A minibinder for a bacterial HNH endonuclease, round by round

Target, HNH endonuclease: MAHISRVLRQQVAERACFRCEYCQSPERITSGPMPIEHIIPTAAGGSIRLDNLAYACARCNLHKAKRTHFLDPVSNRRVALFNPRIQRWSRHFAWSLDGVLITGRTRAGRATIIALNMNHPTVVMSRSFWVRLDVHPPDVA
Starting minibinder: MEEVIKQLEKVIKMLEEKDSGVNKELKKLFDLAMEEGFNSDNDEERFIGYNVAFIAYLLTSIKSPDLREMLVEALKEYKNQLEELEKANQ

The predicted pose of the binder on its target:
Amino acid sequence: MAHISRVLRQQVAERACFRCEYCQSPERITSGPMPIEHIIPTAAGGSIRLDNLAYACARCNLHKAKRTHFLDPVSNRRVALFNPRIQRWSRHFAWSLDGVLITGRTRAGRATIIALNMNHPTVVMSRSFWVRLDVHPPDVA
Amino acid sequence: MEEVIKQLEKVIKMLEEKDSGVNKELKKLFDLAMEEGFNSDNDEERFIGYNVAFIAYLLTSIKSPDLREMLVEALKEYKNQLEELEKANQ
Repeated sequence: MAHISRVLRQQVAERACFRCEYCQSPERITSGPMPIEHIIPTAAGGSIRLDNLAYACARCNLHKAKRTHFLDPVSNRRVALFNPRIQRWSRHFAWSLDGVLITGRTRAGRATIIALNMNHPTVVMSRSFWVRLDVHPPDVA
Repeated sequence: MEEVIKQLEKVIKMLEEKDSGVNKELKKLFDLAMEEGFNSDNDEERFIGYNVAFIAYLLTSIKSPDLREMLVEALKEYKNQLEELEKANQ
């Protein structure tokens, strides 16, 4: 089993600005230290290098599981899930006007939202609270 | 989980009654929500626990009546969601 050192964990977290690289949820409010996601699972030959690692909240990590592809319901095609190492978040996703929903701008964005259940009602309700506290949504590139 | 619900009930009532002892109970709520959220195998309970703890922390220092009312509303919403999760687990 691959082991992720404490130093490597810190590098991944700092690169992500301590936010989930999928749903953008902040570590401090939502979960404490987040798991390190292997974008390509180790069982499928994925490396333990920084270019295959993502900072992902427990919910996104769990729902992604070993998947690298999922169905886009608009095109009805199976597509690669969003990969934060090679794709920009803002190209594939946008916040709804009220900040509570993540919307998909591309096939990968739409498939990823569904696969990772990124708009679960509990999370959407929490985002509405964070918006009212003026701590959400984050500025994204 | 059930202990967090009980403490939420107590804290919400004290906040609505403007009980001067509420800060002590908010600190208890913070500790309980953090511990039970961290130890939960249920992702929703974990997520809710950390959000409840965050609100409890804010309420110990926020004085604005409007913000305090909004935070009480949020605590009530989280309490309802925890209660629904308990019913679903039967």

HNH endonucleases are nucleases named for a conserved histidine- and asparagine-containing motif. The site is formed mainly by helical residues of the target: Arg28 to Thr30, Ala58 to Leu62, and a long stretch from Thr122 to Leu133. Loop residues Ser31, His120, Asp134 and Val135 border it. The surface mixes greasy side chains (Ile29, Leu62, Met125, Phe129, Trp130, Leu133) with the positive charges of Arg28, Arg59 and Arg132.

The binder meets it with its third and fourth helices. On helix 3, Phe47 sits among the target's Thr30, Thr122, Val123, Ser126 and Trp130, while Phe54 covers Ile29, Phe129 and Leu133. On helix 4, Tyr78 contacts Met125 and hydrogen-bonds to Ser126. Everything here is computed: a structure prediction model supplies the poses, and its interface score, not a laboratory assay, decides how each change is judged. Each round is compared with the best design so far, the reference.

1. Round 1 makes the substitutions L58H/E73S/E77K/Y78E. In silico, L58H/E73S/E77K/Y78E should lower affinity for the target, so the starting design remains the reference. In that design, Leu58 on helix 3 covers the target's Leu133, and on helix 4 Glu77 and Tyr78 both lie against Met125. Glu73 has no lasting contact. The variant's pose is too uncertain to read new contacts from. A plausible reason is that polar or charged groups replace greasy ones beside Leu133 and Met125, though the four changes cannot be separated.

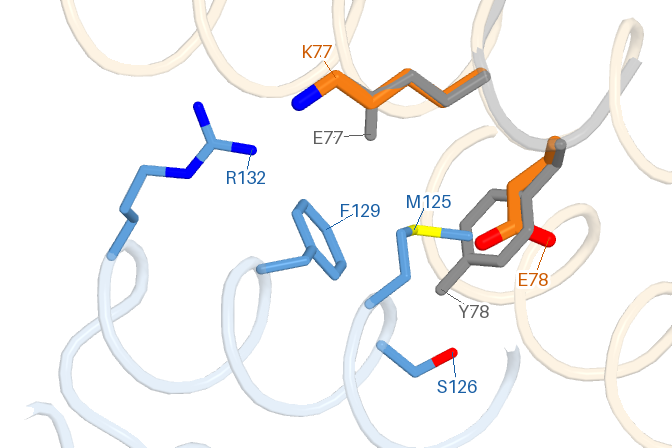
Close-up of Y78E and E77K laid onto the earlier design's pose, with the old side chains gray, the new ones orange, and target residues Met125, Ser126, Phe129 and Arg132 blue. Dashes in these pictures mark polar contacts in a single prediction; the text follows the consensus of the predictions, so the two can differ.

2. Round 2 makes one substitution on helix 3, I55L. It is likely a wash, and the reference stays. Ile55 rests on the target's Phe129; Leu55 has no lasting contact there, while the binder's Gln81 picks up Met125. The two side chains are similar in size and greasiness, which probably explains why so little changes.

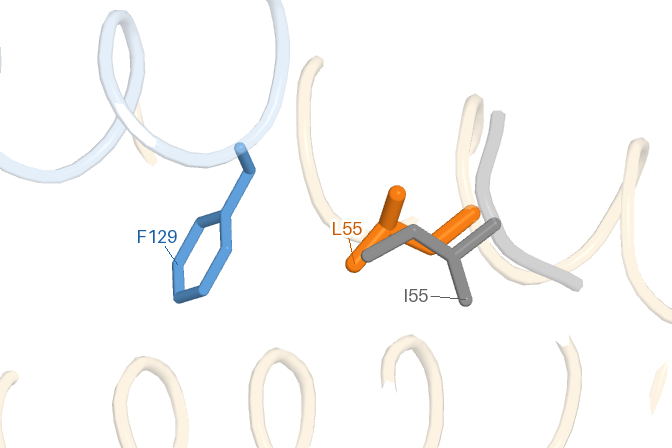
Close-up of I55L near the target's Phe129.

3. Consider L58V/M70T. Relative to the running best, the predicted affinity of this binder for the target is raised, and the pair is carried forward. Val58 on helix 3 keeps only a marginal contact with the target's Leu133, but Leu67 and Leu71 on helix 4 now reach that residue. Met70, also on helix 4, lies against Arg132; Thr70 stays there and adds a hydrogen bond. That polar partner for an arginine may be what helps, but the pair is not separated.

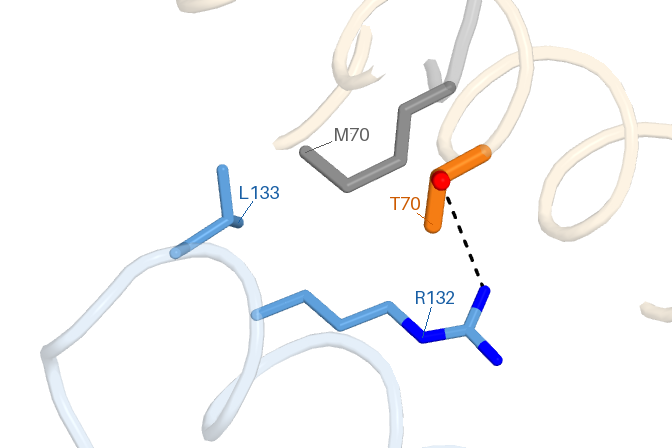
Close-up of M70T with the target's Arg132 and Leu133.

4. Round 4 tests D43I/L67K. For this variant, the predicted strength of binding grows, and it becomes the reference. Asp43, at the start of helix 3, touches only the target's Ala58; Ile43 also covers Arg59 and Leu62. On helix 4, Lys67 keeps the contact with Leu133 and forms a salt bridge with Asp134. Nearby, the binder's Glu73 gains Phe129 and a salt bridge with Arg132, Thr70 gains Leu133, and Phe54 lets go of Leu133. Greasy contact at one end and opposite charges at the other both look favorable, with the credit shared.

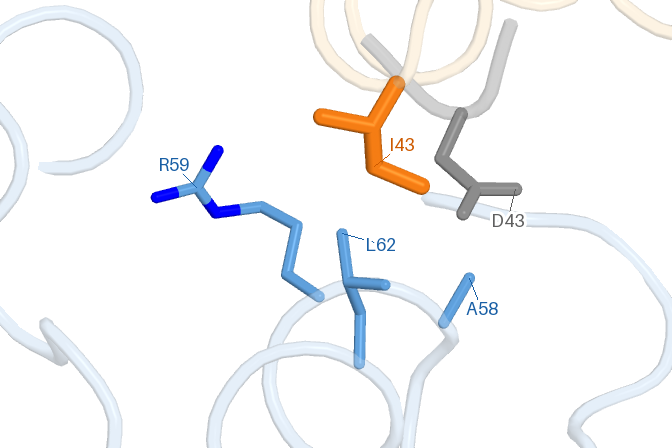
Close-up of D43I with the target's Ala58, Arg59 and Leu62.

5. Round 5 changes one helix 3 residue, Y50Q. Due to Y50Q, the modelled interaction is reinforced, and the substitution is kept. Tyr50 lies over the target's Thr30, Ser31 and Gly32. Gln50 keeps Thr30, and its backbone hydrogen-bonds to Ser31. The binder's Phe38 now reaches Ser31, and the backbone of Phe54 also bonds to it, while Phe47 gives up Thr30. A polar side chain probably suits this small, polar stretch of the target better than a bulky ring.

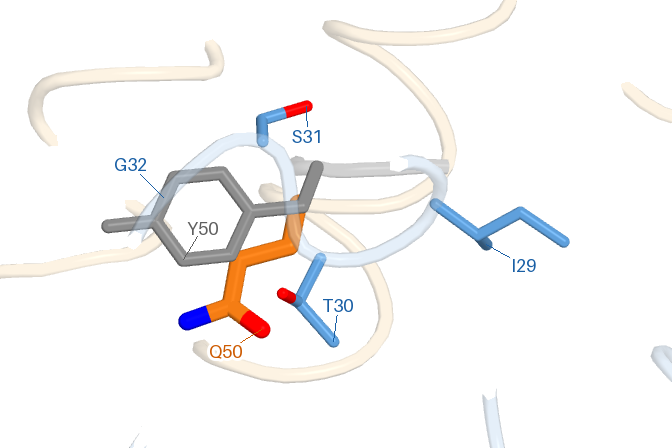
Close-up of Y50Q with the target's Ile29, Thr30, Ser31 and Gly32.

6. Round 6 pairs Q50L on helix 3 with E73T on helix 4. In silico, Q50L/E73T should lower affinity for the target by a large margin, so the reference is unchanged. Leu50 still covers the target's Thr30 but loses the backbone bond to Ser31, and Phe38 loses Ser31 too. Thr73 keeps only a trace of contact with Phe129 and no longer has the salt bridge with Arg132. Losing the negative charge opposite that arginine is a likely contributor, but the pair cannot be split.

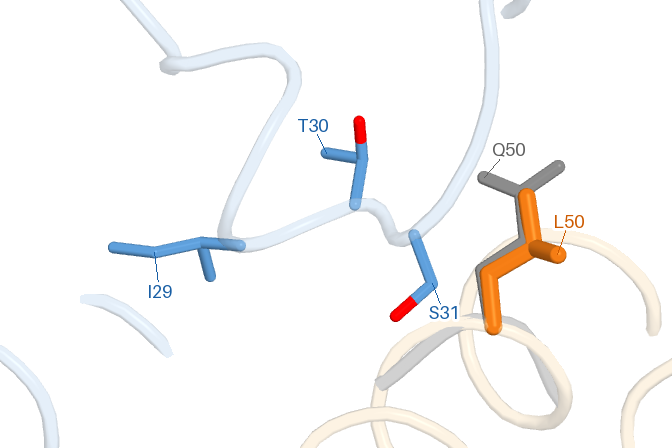
Close-up of Q50L with the target's Ile29, Thr30 and Ser31.

7. Round 7 combines M34A/F47V/A74V/E77Q. The set is likely a severe setback, and the reference stays. Phe47 is the central helix 3 contact, set among the target's Arg59, Thr122, Val123 and Ser126. On helix 4, Ala74 touches Phe129, and Glu77 touches Met125 and Phe129. Met34, on helix 2, only grazes Ser31. The variant has no trustworthy pose. Valine is much smaller than phenylalanine and may leave the center underfilled, though the other changes may matter as well.

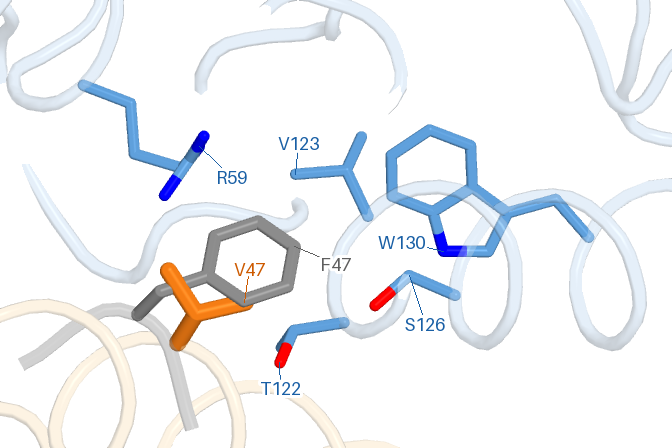
Close-up of F47V with the target's Arg59, Thr122, Val123, Ser126 and Trp130.

8. Consider M34L/F47D. Relative to the running best, the predicted affinity of this binder for the target is greatly lowered, and the pair is dropped. Leu34 grazes the target's Ser31 just as Met34 does. Asp47 forms a salt bridge with Arg59 but gives up Thr122, Val123 and Ser126. Contacts made elsewhere by Phe38, Phe54 and Gln81 also disappear. One charge pair apparently does not repay the loss of a large aromatic side chain.

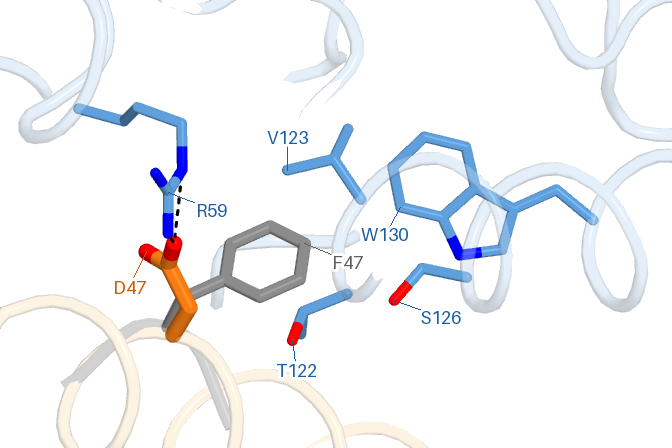
Close-up of F47D with the target's Arg59, Thr122, Val123, Ser126 and Trp130.

9. Round 9 tests F38L/I43V/A53Q/L71F. For this variant, the predicted strength of binding shrinks sharply, and the reference holds. Leu38 on helix 2 loses the target's Ser31, yet Gln53 on helix 3 settles against that same residue. Val43 keeps Ala58, Arg59 and Leu62, and Phe71 on helix 4 keeps Leu133. The binder's Glu44 and Gln50 even gain contacts. The listed contacts do not explain so large a drop.

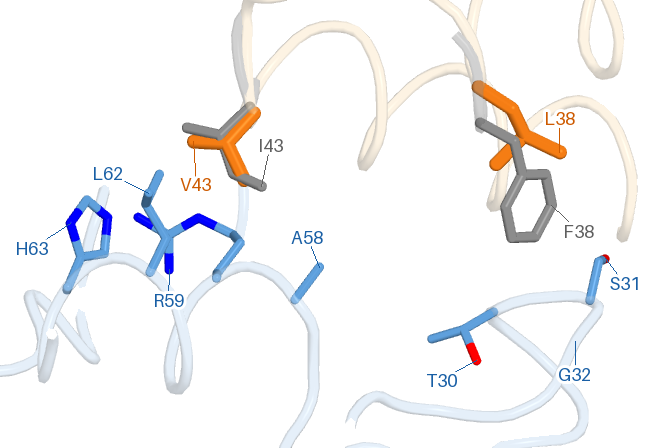
Close-up of I43V and F38L with the target's Thr30, Ser31, Gly32, Ala58, Arg59, Leu62 and His63.

10. Round 10 pairs F38N on helix 2 with F54M on helix 3. Due to F38N/F54M, the modelled interaction is undermined, and the reference stays. Asn38 has no lasting contact with the target's Ser31. Phe54 lies against Arg28 and Ile29, with its backbone bonded to Ser31; Met54 only skims all of them. Losing aromatic surface is a reasonable explanation, without showing which position matters more.

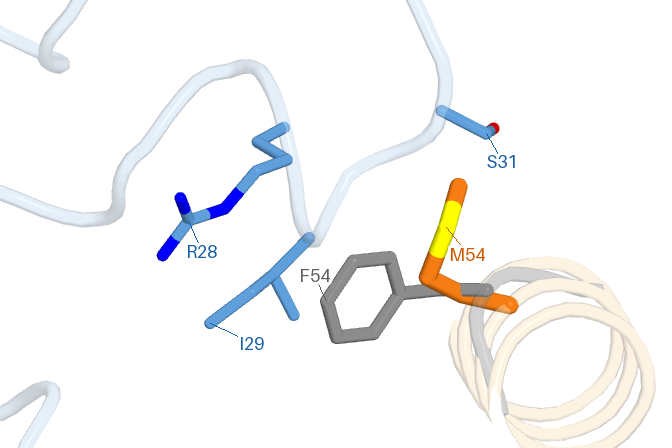
Close-up of F54M with the target's Arg28, Ile29 and Ser31.

11. Round 11 makes two helix 3 substitutions, N51Q/I55T. In silico, N51Q/I55T should not alter affinity for the target, and the reference is kept. Asn51 lies loosely near the target's Ile29, Ser126 and Trp130; Gln51 sits firmly on the latter two and hydrogen-bonds to Trp130. Position 55 has no lasting contact before or after. Lys67 gains a salt bridge with Asp134, but Phe38 and the backbone of Gln50 lose Ser31. These gains and losses may roughly cancel.

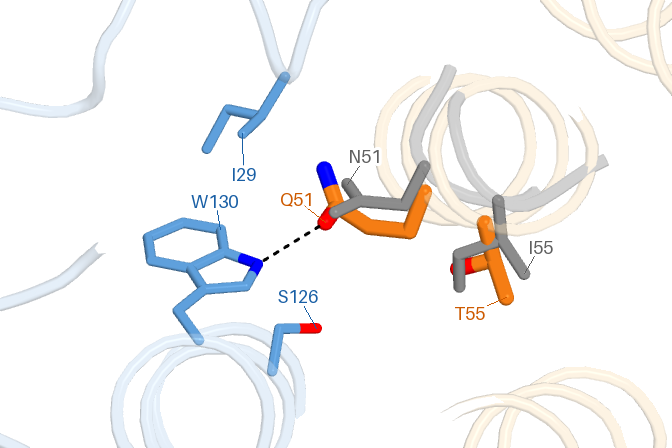
Close-up of N51Q and I55T with the target's Ile29, Ser126 and Trp130.

12. Round 12 combines F54E on helix 3 with T70M/L71F/E73D on helix 4. F54E/T70M/L71F/E73D is likely a severe setback, and nothing is carried forward. In the reference, Phe54 covers the target's Arg28 and Ile29, Thr70 and Leu71 meet Leu133, and both Thr70 and Glu73 engage Arg132. The new pose is too unsure to show what replaces this. A charged side chain is a poor match for greasy Ile29, which may be part of the cause.

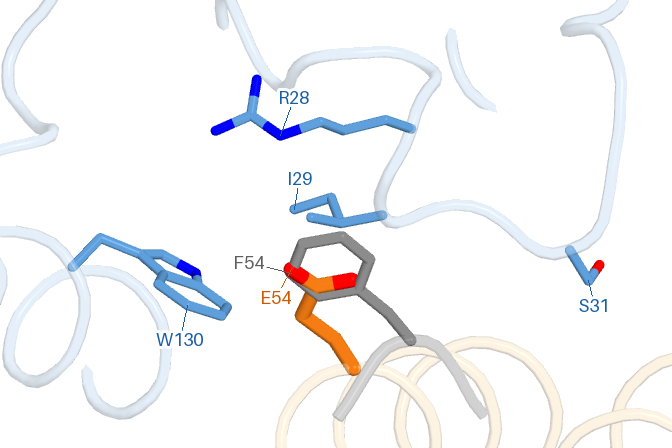
Close-up of F54E with the target's Arg28, Ile29, Ser31 and Trp130.

13. Consider L15A/N51Q. Relative to the running best, the predicted affinity of this binder for the target is neither raised nor lowered, and the reference stays. Position 15, on helix 1, has no lasting contact with the target in either form. Gln51 hydrogen-bonds to the backbone of Ile29 and to Trp130, while Phe38 loses Ser31. The better contacts at position 51 bring no overall gain, and the contacts do not settle why.

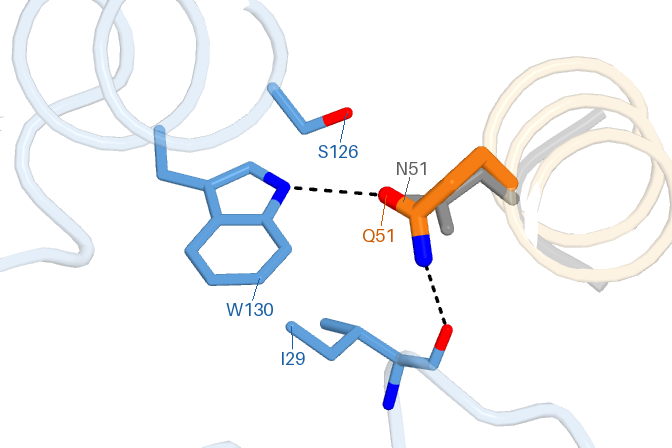
Close-up of N51Q with the target's Ile29, Ser126 and Trp130.

14. Round 14 pairs F54S on helix 3 with A74S on helix 4. For this variant, the predicted strength of binding shrinks sharply, and the reference stands. Ser54 hydrogen-bonds to the backbone of the target's Ile29 and keeps its own backbone bond to Ser31, but the broad cover over Arg28 and Ile29 is gone. Ser74 still touches Phe129. The small, polar serine at 54 probably cannot replace the phenylalanine's greasy surface, although A74S may contribute.

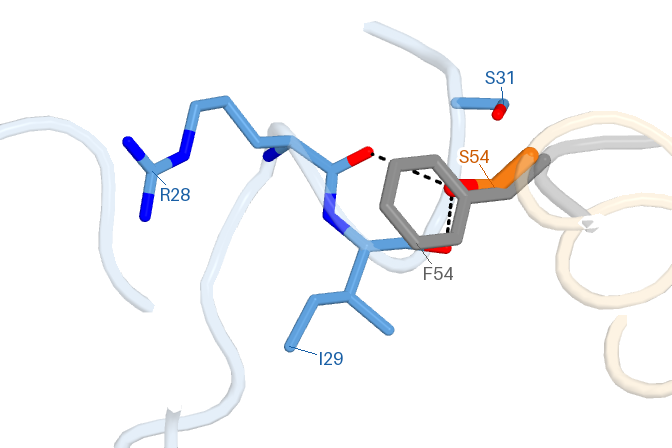
Close-up of F54S with the target's Arg28, Ile29 and Ser31.

15. Round 15 combines E44D/N51Q on helix 3 with L71S/Q81E on helix 4. Due to E44D/N51Q/L71S/Q81E, the modelled interaction is reinforced, and all four become part of the reference. Asp44 keeps the salt bridge with the target's Arg59 but leaves His120. Gln51 gains a hydrogen bond to Trp130. Ser71 nearly loses Leu133, while Glu81 keeps its bond to Thr122 and adds Met125. Lys67 again pairs with Asp134. N51Q made no difference in its earlier pairings, so the gain may depend on the other changes or on the combination.

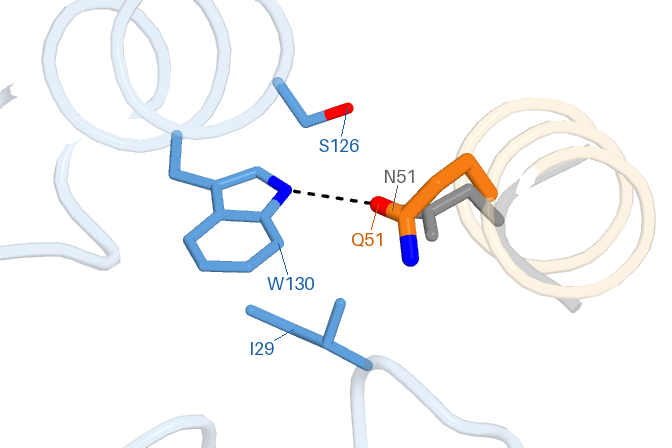
Close-up of N51Q with the target's Ile29, Ser126 and Trp130.

16. Round 16 tests F47Y/F54L on helix 3 with T70S/E73Q on helix 4. In silico, F47Y/F54L/T70S/E73Q should lower affinity for the target by a large margin, and the reference is retained. Tyr47 keeps every contact of Phe47 and adds a hydrogen bond to Ser126, and Leu54 still covers Ile29. Ser70 holds Arg132 but loses Phe129 and Leu133. Gln73 loses both Phe129 and its salt bridge with Arg132. The missing charge at 73 is a likely part of the cause, though not an isolated one.

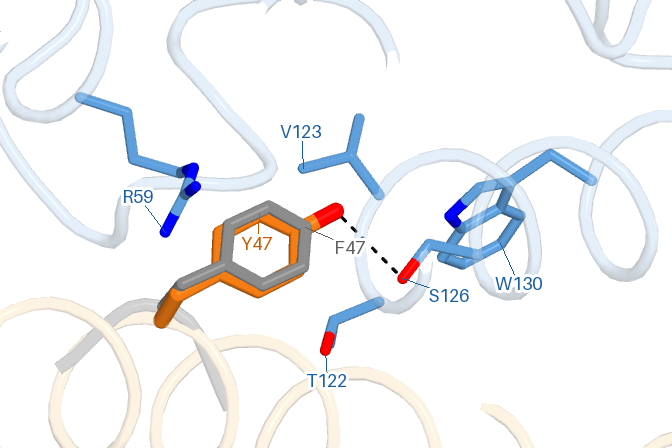
Close-up of F47Y with the target's Arg59, Thr122, Val123, Ser126 and Trp130.

The best design overall is the one from round 15, predicted to bind far better than the starting design.

Final minibinder: MEEVIKQLEKVIKMLEEKDSGVNKELKKLFDLAMEEGFNSDNIDERFIGQQVAFIAYVLTSIKSPDKRETSVEALKEYKNELEELEKANQ

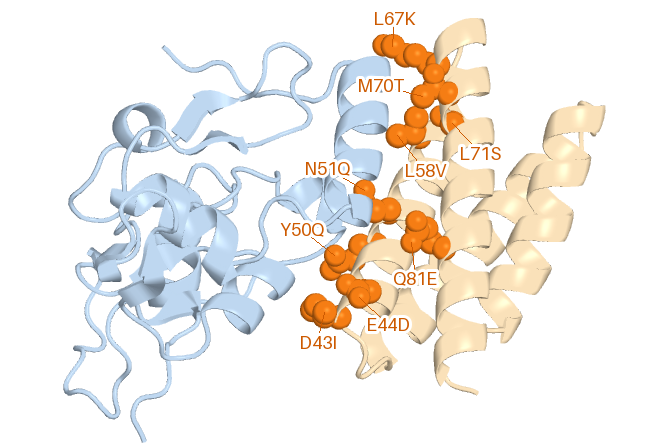
The whole final complex, with the target pale blue, the binder pale orange, and the side chains that differ from the start shown as orange spheres.

What the predictions favor is a greasy core with polar and charged partners around it. At the core, keep phenylalanine at binder positions 47 and 54. Valine, aspartate and tyrosine at 47 all appear in variants that fall far behind, as do glutamate, serine and leucine at 54; methionine at 54 appears in a lesser loss. Every one of those changes had company, so the case is consistent rather than proven. Isoleucine at 43 suits the target's Ala58, Arg59 and Leu62.

Around the core, match the target's charges. An acid at 44 pairs with Arg59, lysine at 67 with Asp134, and glutamate at 73 with Arg132, helped by threonine at 70. Every replacement of Glu73 sits in a losing set, even aspartate, which keeps the charge. Beside Thr30 and Ser31, glutamine at 50 is the clearest single lesson, since Y50Q was tested alone. Glutamine at 51 offers Trp130 a hydrogen bond but shows no benefit without other changes.

Position 55 tolerates change. Avoid trimming or charging the aromatic core, stripping the acid from 73, or counting on one new hydrogen bond or salt bridge to make up for lost greasy contact.